User: What chemical problem does this site on a plastocyanin-like domain-containing protein from Actinomycetes pose for a 75-residue helical minibinder?

Target: METLRRAQSATTRQFDFRRMSVDGYDEQVWTINGQVFSPTTILARPRLDTVELWRFTSDFHHPIHTHLAHFQVVGRDGGSPDPADAGWKDVVDLRPYEVVEVLVRFRGYRGRYVLRCHHLEHEDMAMMANFQVT

Starting binder: SLEELFHRLEDMIHDAETNEELDEALEEFEDYIEMVRAMLEDPNYDFTEDDYRYWRSILSDDEFILEMYRRYGRR

Model: The site's strands and loops mix histidines and arginines with hydrophobic side chains, so a binder has to cover greasy patches while satisfying the polar groups between them. The starting design approaches with helices 1 and 3. All structures and binding changes here are computed, not measured.

User: The first variant changes the binder's Phe6 to Asn, His14 to Phe and Arg37 to Glu. On the target, Phe6 touches His67, Leu68 and Val114, while His14 touches Thr40 and Ile42 and hydrogen-bonds to Arg112. Arg37 has no steady partner. What consequence does this have for binding?

Model: Predicted binding becomes stronger, making this the current lead. Phe14 adds target Pro39 and Asn130, Asn6 keeps only Leu68, and Glu37 stays uninvolved. A hydrophobic ring may suit the proline and isoleucine, though no substitution is tested alone.

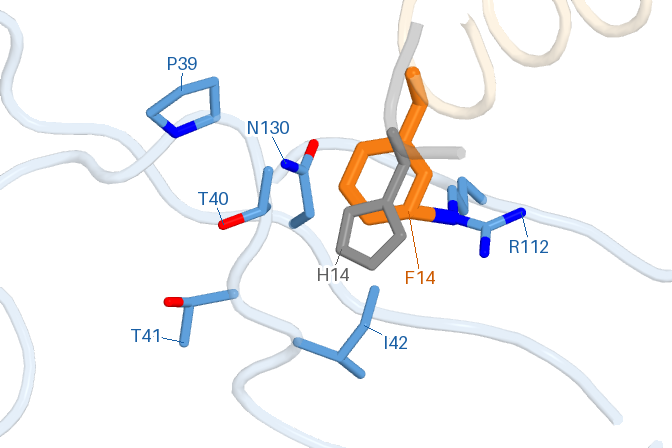
His14 to Phe near target Pro39, Ile42 and Arg112, with the old side chain gray, the new one orange and target residues blue. Here and below, any dashes link polar atoms that lie close in one sampled model; the text follows the consensus of the predictions, so the two can differ.

User: What happens with His7 to Asp, Tyr54 to His and Ser60 to Tyr? His7 lies against target Leu68, Tyr109 and Tyr113, Tyr54 meets His70, and Ser60 grazes Arg116.

Model: Binding likely goes far down. The model cannot place this variant reliably, so any cause is uncertain, but a short, charged aspartate seems ill suited to His7's aromatic surroundings.

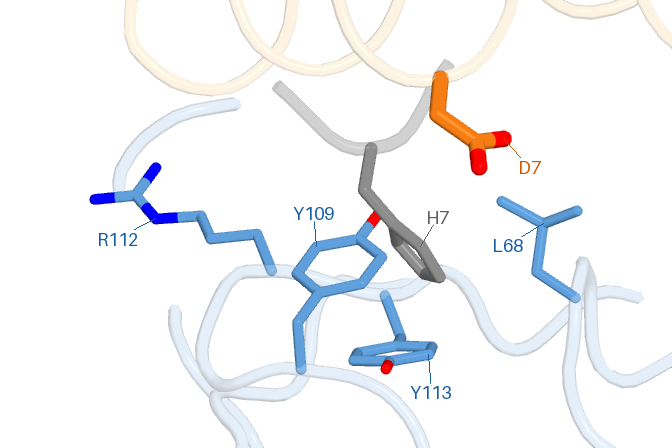
His7 to Asp, with target Leu68, Tyr109 and Tyr113.

User: What do His7 to Met, Asp15 to Asn and Tyr69 to Phe do to affinity? Asp15 currently lacks a steady partner. Tyr69 touches target Phe37 and Pro39, hydrogen-bonding to Asn130 and Pro39's backbone.

Model: They reduce predicted affinity sharply, again without a trustworthy binding geometry. Phenylalanine lacks the hydroxyl behind Tyr69's hydrogen bonds, which is one possible cause.

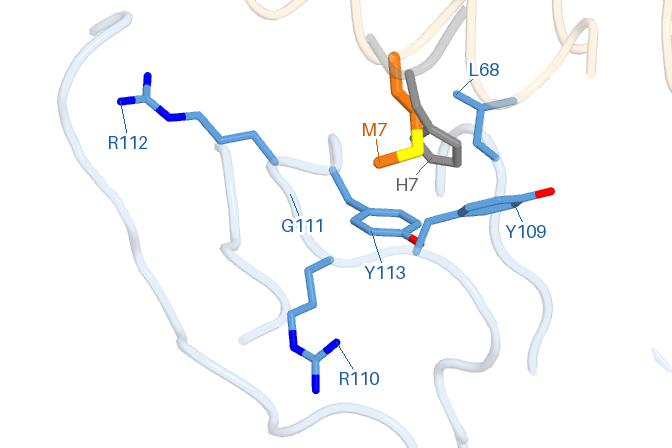
His7 to Met, with target Leu68, Tyr109 and Tyr113.

User: Do Asp11 to Asn and Ser60 to Asp hold the target more firmly than the current lead does? Asp11 hydrogen-bonds to target Tyr109 and Arg112's backbone, and Ser60 only brushes Arg116.

Model: Yes, more firmly in the model, and both carry forward. Asn11 gives up Tyr109 but keeps the backbone bond and rests against Arg112, while binder His7 gains a bond to target Arg110's backbone. Asp60 remains peripheral. A neutral amide, able to donate and accept hydrogen bonds, may suit this backbone better.

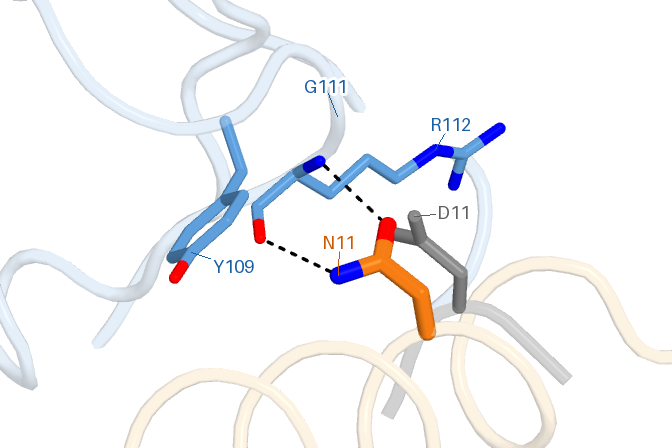
Asp11 to Asn, with target Tyr109, Gly111 and Arg112.

User: Phe64 covers target Arg116, Ala126 and Met128, and Gly73 skims Pro39. True or false: with Phe64 to Val and Gly73 to Ala, the binder binds less well.

Model: False; it is predicted to bind better and becomes the current lead. Val64 keeps only Arg116, Ala73 settles on Pro39, and binder Met68 gains target Phe37 and Met125. Removing the ring may let helix 3 sit more snugly, or the added methyl may be what helps.

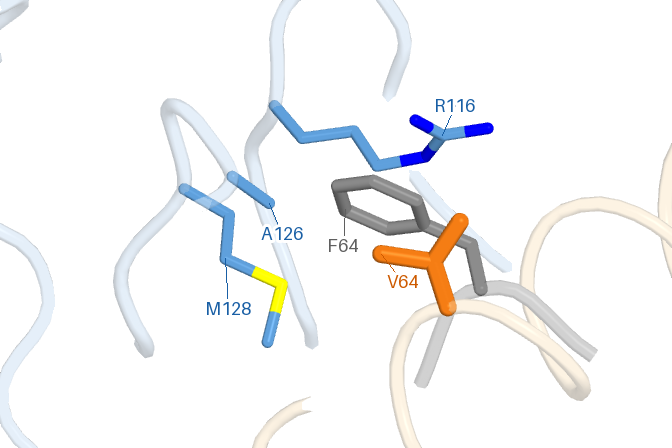
Phe64 to Val, with target Arg116, Ala126 and Met128.

User: What follows from Ile58 to Leu and Tyr69 to Val? Ile58 sits on target His67 and Leu68. Tyr69 now spans Phe37, Pro39 and Met128 and bonds to Asn130.

Model: Computed binding becomes much weaker. Leu58 keeps its partners, but Val69 retains only Phe37. That points toward position 69, where valine is too short to span the patch and offers no hydrogen bond.

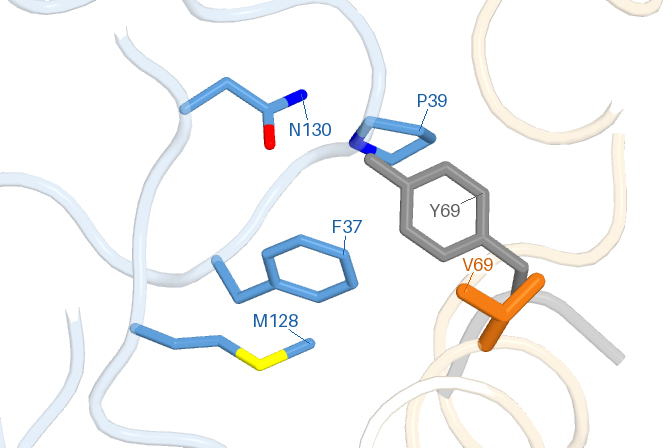
Tyr69 to Val, with target Phe37, Pro39, Met128 and Asn130.

User: What happens with Asn11 to Val, Met68 to Phe and Tyr69 to Phe? Asn11 holds target Arg112, Met68 nestles among Phe37, Met125, Ala126 and Met128, and Tyr69 is as before.

Model: Binding likely drops steeply. Val11 loses the backbone bond, Phe68 loses both target methionines, and Phe69 loses Met128 and Asn130. Greasier side chains apparently do not repay lost hydrogen bonds and fit, though the blame cannot be divided.

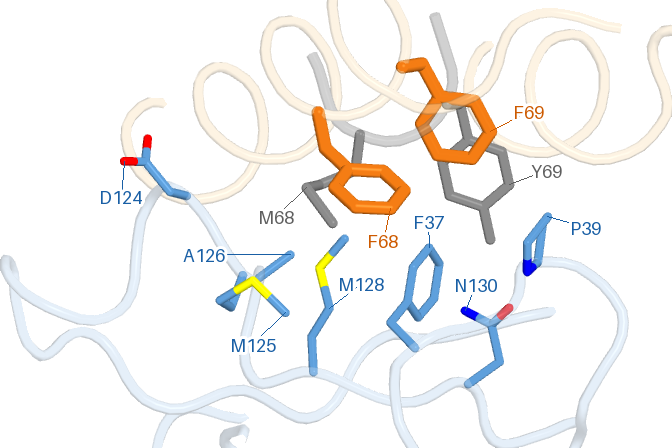
Met68 to Phe and Tyr69 to Phe, with target Phe37, Met125, Met128 and Asn130.

User: How do Glu4 to Asp, Asn11 to Asp and Asp62 to Ser affect affinity? Glu4 leans on target Tyr109, Asn11 bonds to Arg112's backbone, and Asp62 bonds to His67.

Model: They lower predicted affinity. The shorter Asp4 and Ser62 largely lose their partners. Asp11 returns to Tyr109, and binder His7's backbone bond and Asp15's salt bridge to target Arg112 disappear. This fits a preference for asparagine at 11 without isolating it.

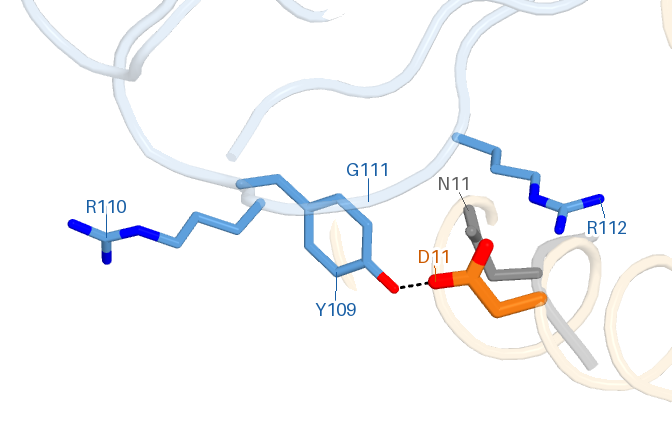
Asn11 to Asp, with target Tyr109 and Arg112.

User: Is the target held more firmly with His7 to Leu and Ser57 to Arg? His7 touches target Tyr109, Gly111 and Tyr113 and bonds to Arg110's backbone. Ser57 hardly reaches His65.

Model: No, less firmly by prediction, even though Arg57 forms a salt bridge with target Asp90 and touches Val91. Leu7 meets Leu68 and both tyrosines but cannot make the backbone bond, suggesting that this position wants a polar ring.

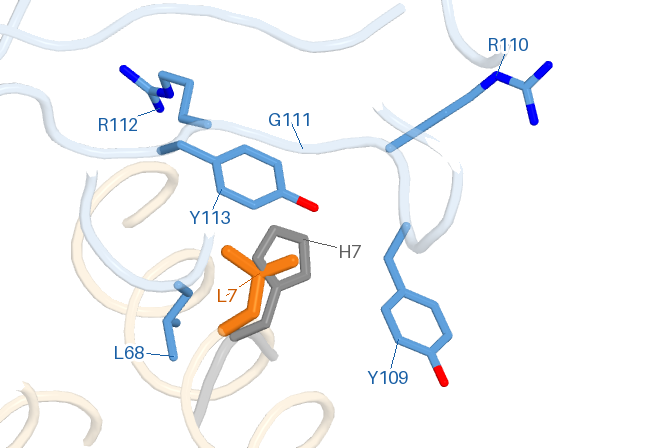
His7 to Leu, with target Leu68, Tyr109, Arg110 and Tyr113.

User: Asp15 pairs with target Arg112, and Asp60 grazes Arg116. True or false: Asp15 to Asn with Asp60 to Pro binds less well than the current lead.

Model: True, it is expected to bind far less well, and its placement is unreliable. Asparagine removes the salt bridge's negative charge, and proline could disrupt helix 3, but both explanations are conjecture.

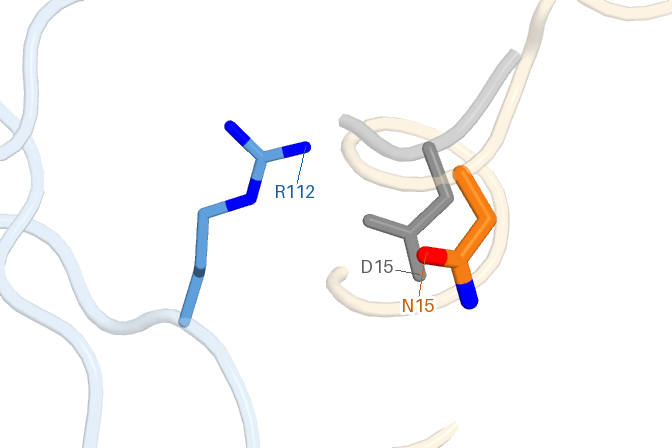
Asp15 to Asn near target Arg112, with the variant overlaid on the earlier design's pose.

User: What consequence do Tyr72 to Trp and Ala73 to Met have? Tyr72 contacts target Phe37 and Met125 and bonds to Asp124's backbone, while Ala73 touches Pro39.

Model: Modelled binding becomes far weaker. Trp72 shifts to Ser38 and Pro39, abandoning the tyrosine's partners, and Met73 finds no steady contact. The larger residues probably do not fit the same way.

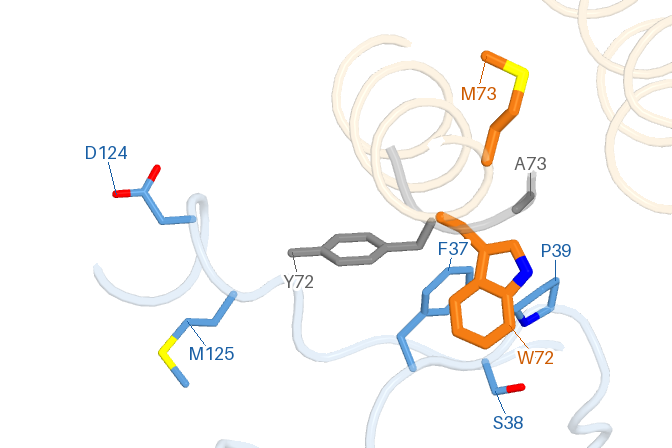
Tyr72 to Trp and Ala73 to Met, with target Phe37, Ser38, Pro39 and Asp124.

User: What happens with Glu10 to Ile and Tyr54 to His? Glu10 hydrogen-bonds to target His67, and Tyr54 rests on His70.

Model: Binding likely falls a long way. Both new residues make only glancing contact. Isoleucine cannot hydrogen-bond to His67, and histidine may be too short to cover His70.

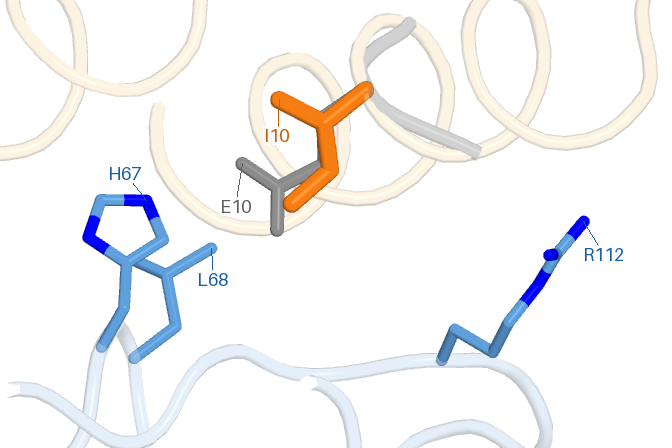
Glu10 to Ile, with target His67, Leu68 and Arg112.

User: What do His7 to Asp, Glu10 to Asn and Val64 to Tyr do to affinity? The old residues engage the target's Tyr109 to Tyr113 stretch, His67 and Arg116, respectively.

Model: They greatly reduce predicted affinity, leaving no dependable structure to interpret. The earlier variant containing Asp7 behaves similarly, which casts suspicion on it without proving anything.

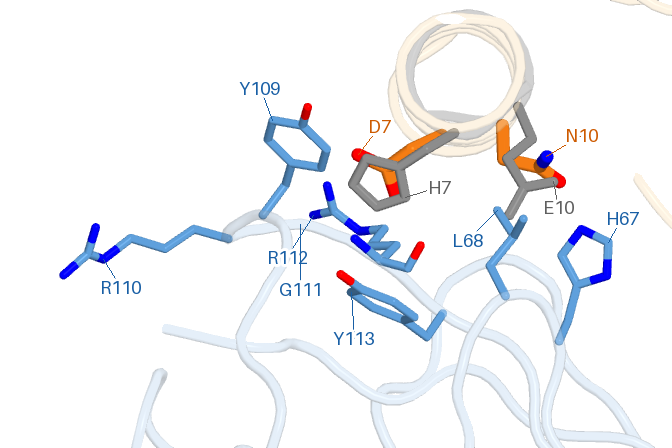
His7 to Asp and Glu10 to Asn, with target His67, Tyr109 and Tyr113.

User: Do Glu4 to Leu, Asn6 to Trp and Met68 to Phe give a firmer hold? Glu4 touches target Tyr109, Asn6 touches Leu68, and Met68 fills the patch between Phe37 and Met128.

Model: No, the computed hold is much looser. Leu4 keeps Tyr109 and Trp6 adds His67, but Phe68 again loses Met125, and binder Ile58 loses target His67 and Leu68. Tryptophan may crowd Ile58 out, and a rigid ring may follow the patch less well than methionine.

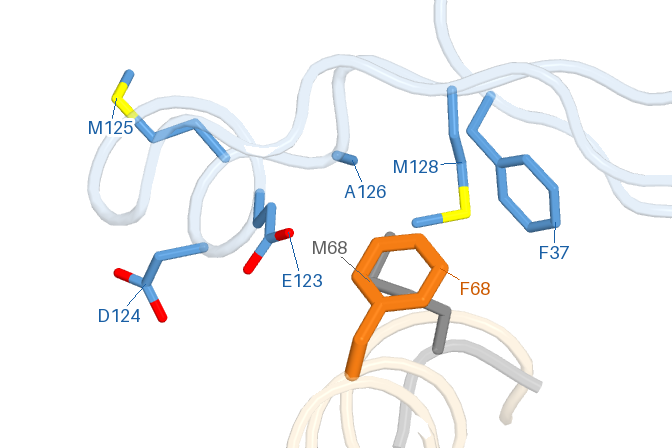
Met68 to Phe, with target Phe37, Met125, Ala126 and Met128.

User: Ile58 covers target His67 and Leu68, and Val64 meets Arg116. True or false: Ile58 to Thr with Val64 to Tyr weakens binding.

Model: True, according to the prediction. Tyr64 gains Met128 and bonds to the backbone of Met125 and Met127, but Thr58 scarcely reaches its partners, and binder Met68 loses target Phe37 and Met125. Met68 also lacks those contacts alongside Phe64, so a ring at 64 may hinder it.

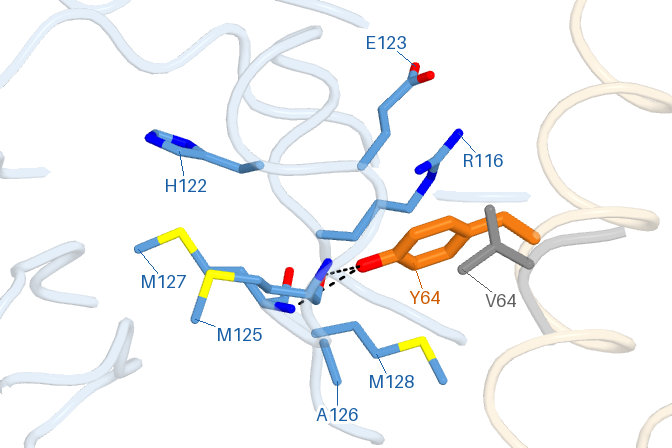
Val64 to Tyr, with target Arg116, Met125, Met127 and Met128.

User: What results from Asp61 to Thr and Asp62 to His? Asp61 bonds to target His65 and His67 and forms a salt bridge with Arg116. Asp62 bonds to His67.

Model: Predicted binding becomes weaker. Thr61 hydrogen-bonds to Arg116 but only rests against His67, and His62 makes little contact. The lost hydrogen bonds to the target's histidines are a plausible cause.

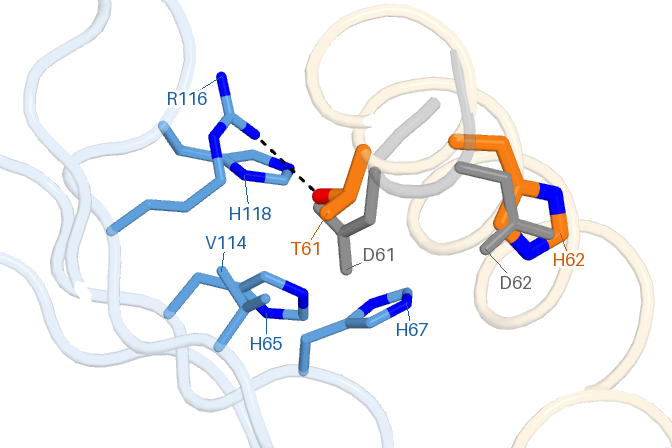
Asp61 to Thr and Asp62 to His, with target His65, His67 and Arg116.

User: What happens with Asn6 to Glu, Glu10 to Tyr and Tyr72 to Phe? Asn6 touches target Leu68, Glu10 bonds to His67, and Tyr72 bonds to Asp124's backbone beside Phe37 and Met125.

Model: Binding likely goes far down, although Glu6 and Tyr10 both bond to His67. Phe72 keeps only Phe37, and binder His7 loses its bond to target Arg110. Bonding to His67 seems insufficient when those backbone anchors are lost.

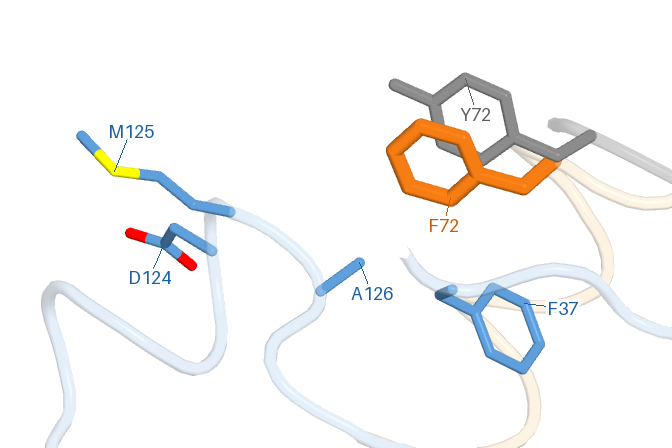
Tyr72 to Phe, with target Phe37, Asp124 and Met125.

User: What do Glu4 to His and Asp61 to Gln do to affinity? Glu4 lies on target Tyr109, and Asp61 links His65, His67 and Arg116.

Model: They leave predicted affinity about the same, so the current lead stands. His4 keeps Tyr109. Gln61 rests on His65 and His67 and hydrogen-bonds to Arg116 and His118, suggesting that a well-connected amide can replace the charge.

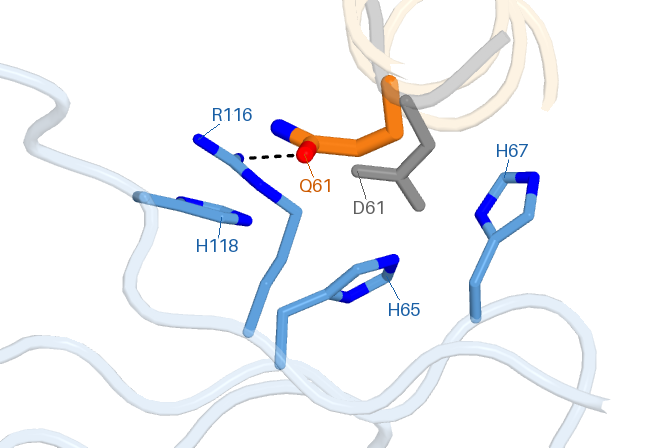
Asp61 to Gln, with target His65, His67, Arg116 and His118.

User: Which design is best overall, and what does this target want?

Model: The best carries Phe6 to Asn, Asp11 to Asn, His14 to Phe, Arg37 to Glu, Ser60 to Asp, Phe64 to Val and Gly73 to Ala. It is predicted to bind far better than the start, with a confidently modelled interface.

Final binder: SLEELNHRLENMIFDAETNEELDEALEEFEDYIEMVEAMLEDPNYDFTEDDYRYWRSILDDDEVILEMYRRYARR

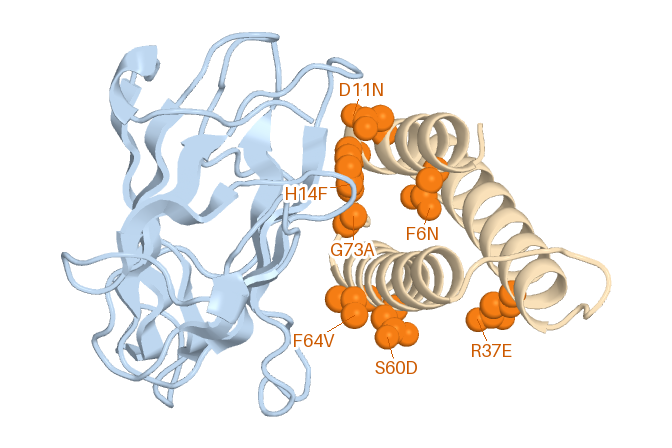
The whole final complex, with the target pale blue, the binder pale orange and side chains that differ from the start as orange spheres.

Because substitutions come in groups, each preference is an inference. On binder helix 1, the predictions favor His7 and Asn11 bonding to the target backbone at Arg110 and Arg112, Glu10 reaching His67, and Phe14 and an acidic Asp15 beside Arg112.

On helix 3, they favor Tyr54 against target His70, hydrophobic Ile58 over His67 and Leu68, and hydrogen-bonding side chains at 61 (aspartate or glutamine) and 62 (aspartate) facing the histidines and Arg116. A compact Val64 and flexible Met68 suit the approach to the target's methionines. Tyr69 and Tyr72 each combine a ring against Phe37 with a hydrogen bond, to Asn130 and Asp124's backbone respectively, and a small Ala73 meets Pro39.

The predictions disfavor removing those tyrosine hydroxyls, placing rings at 64 or 68, enlarging 72 and 73, and trading backbone hydrogen bonds for hydrophobic bulk.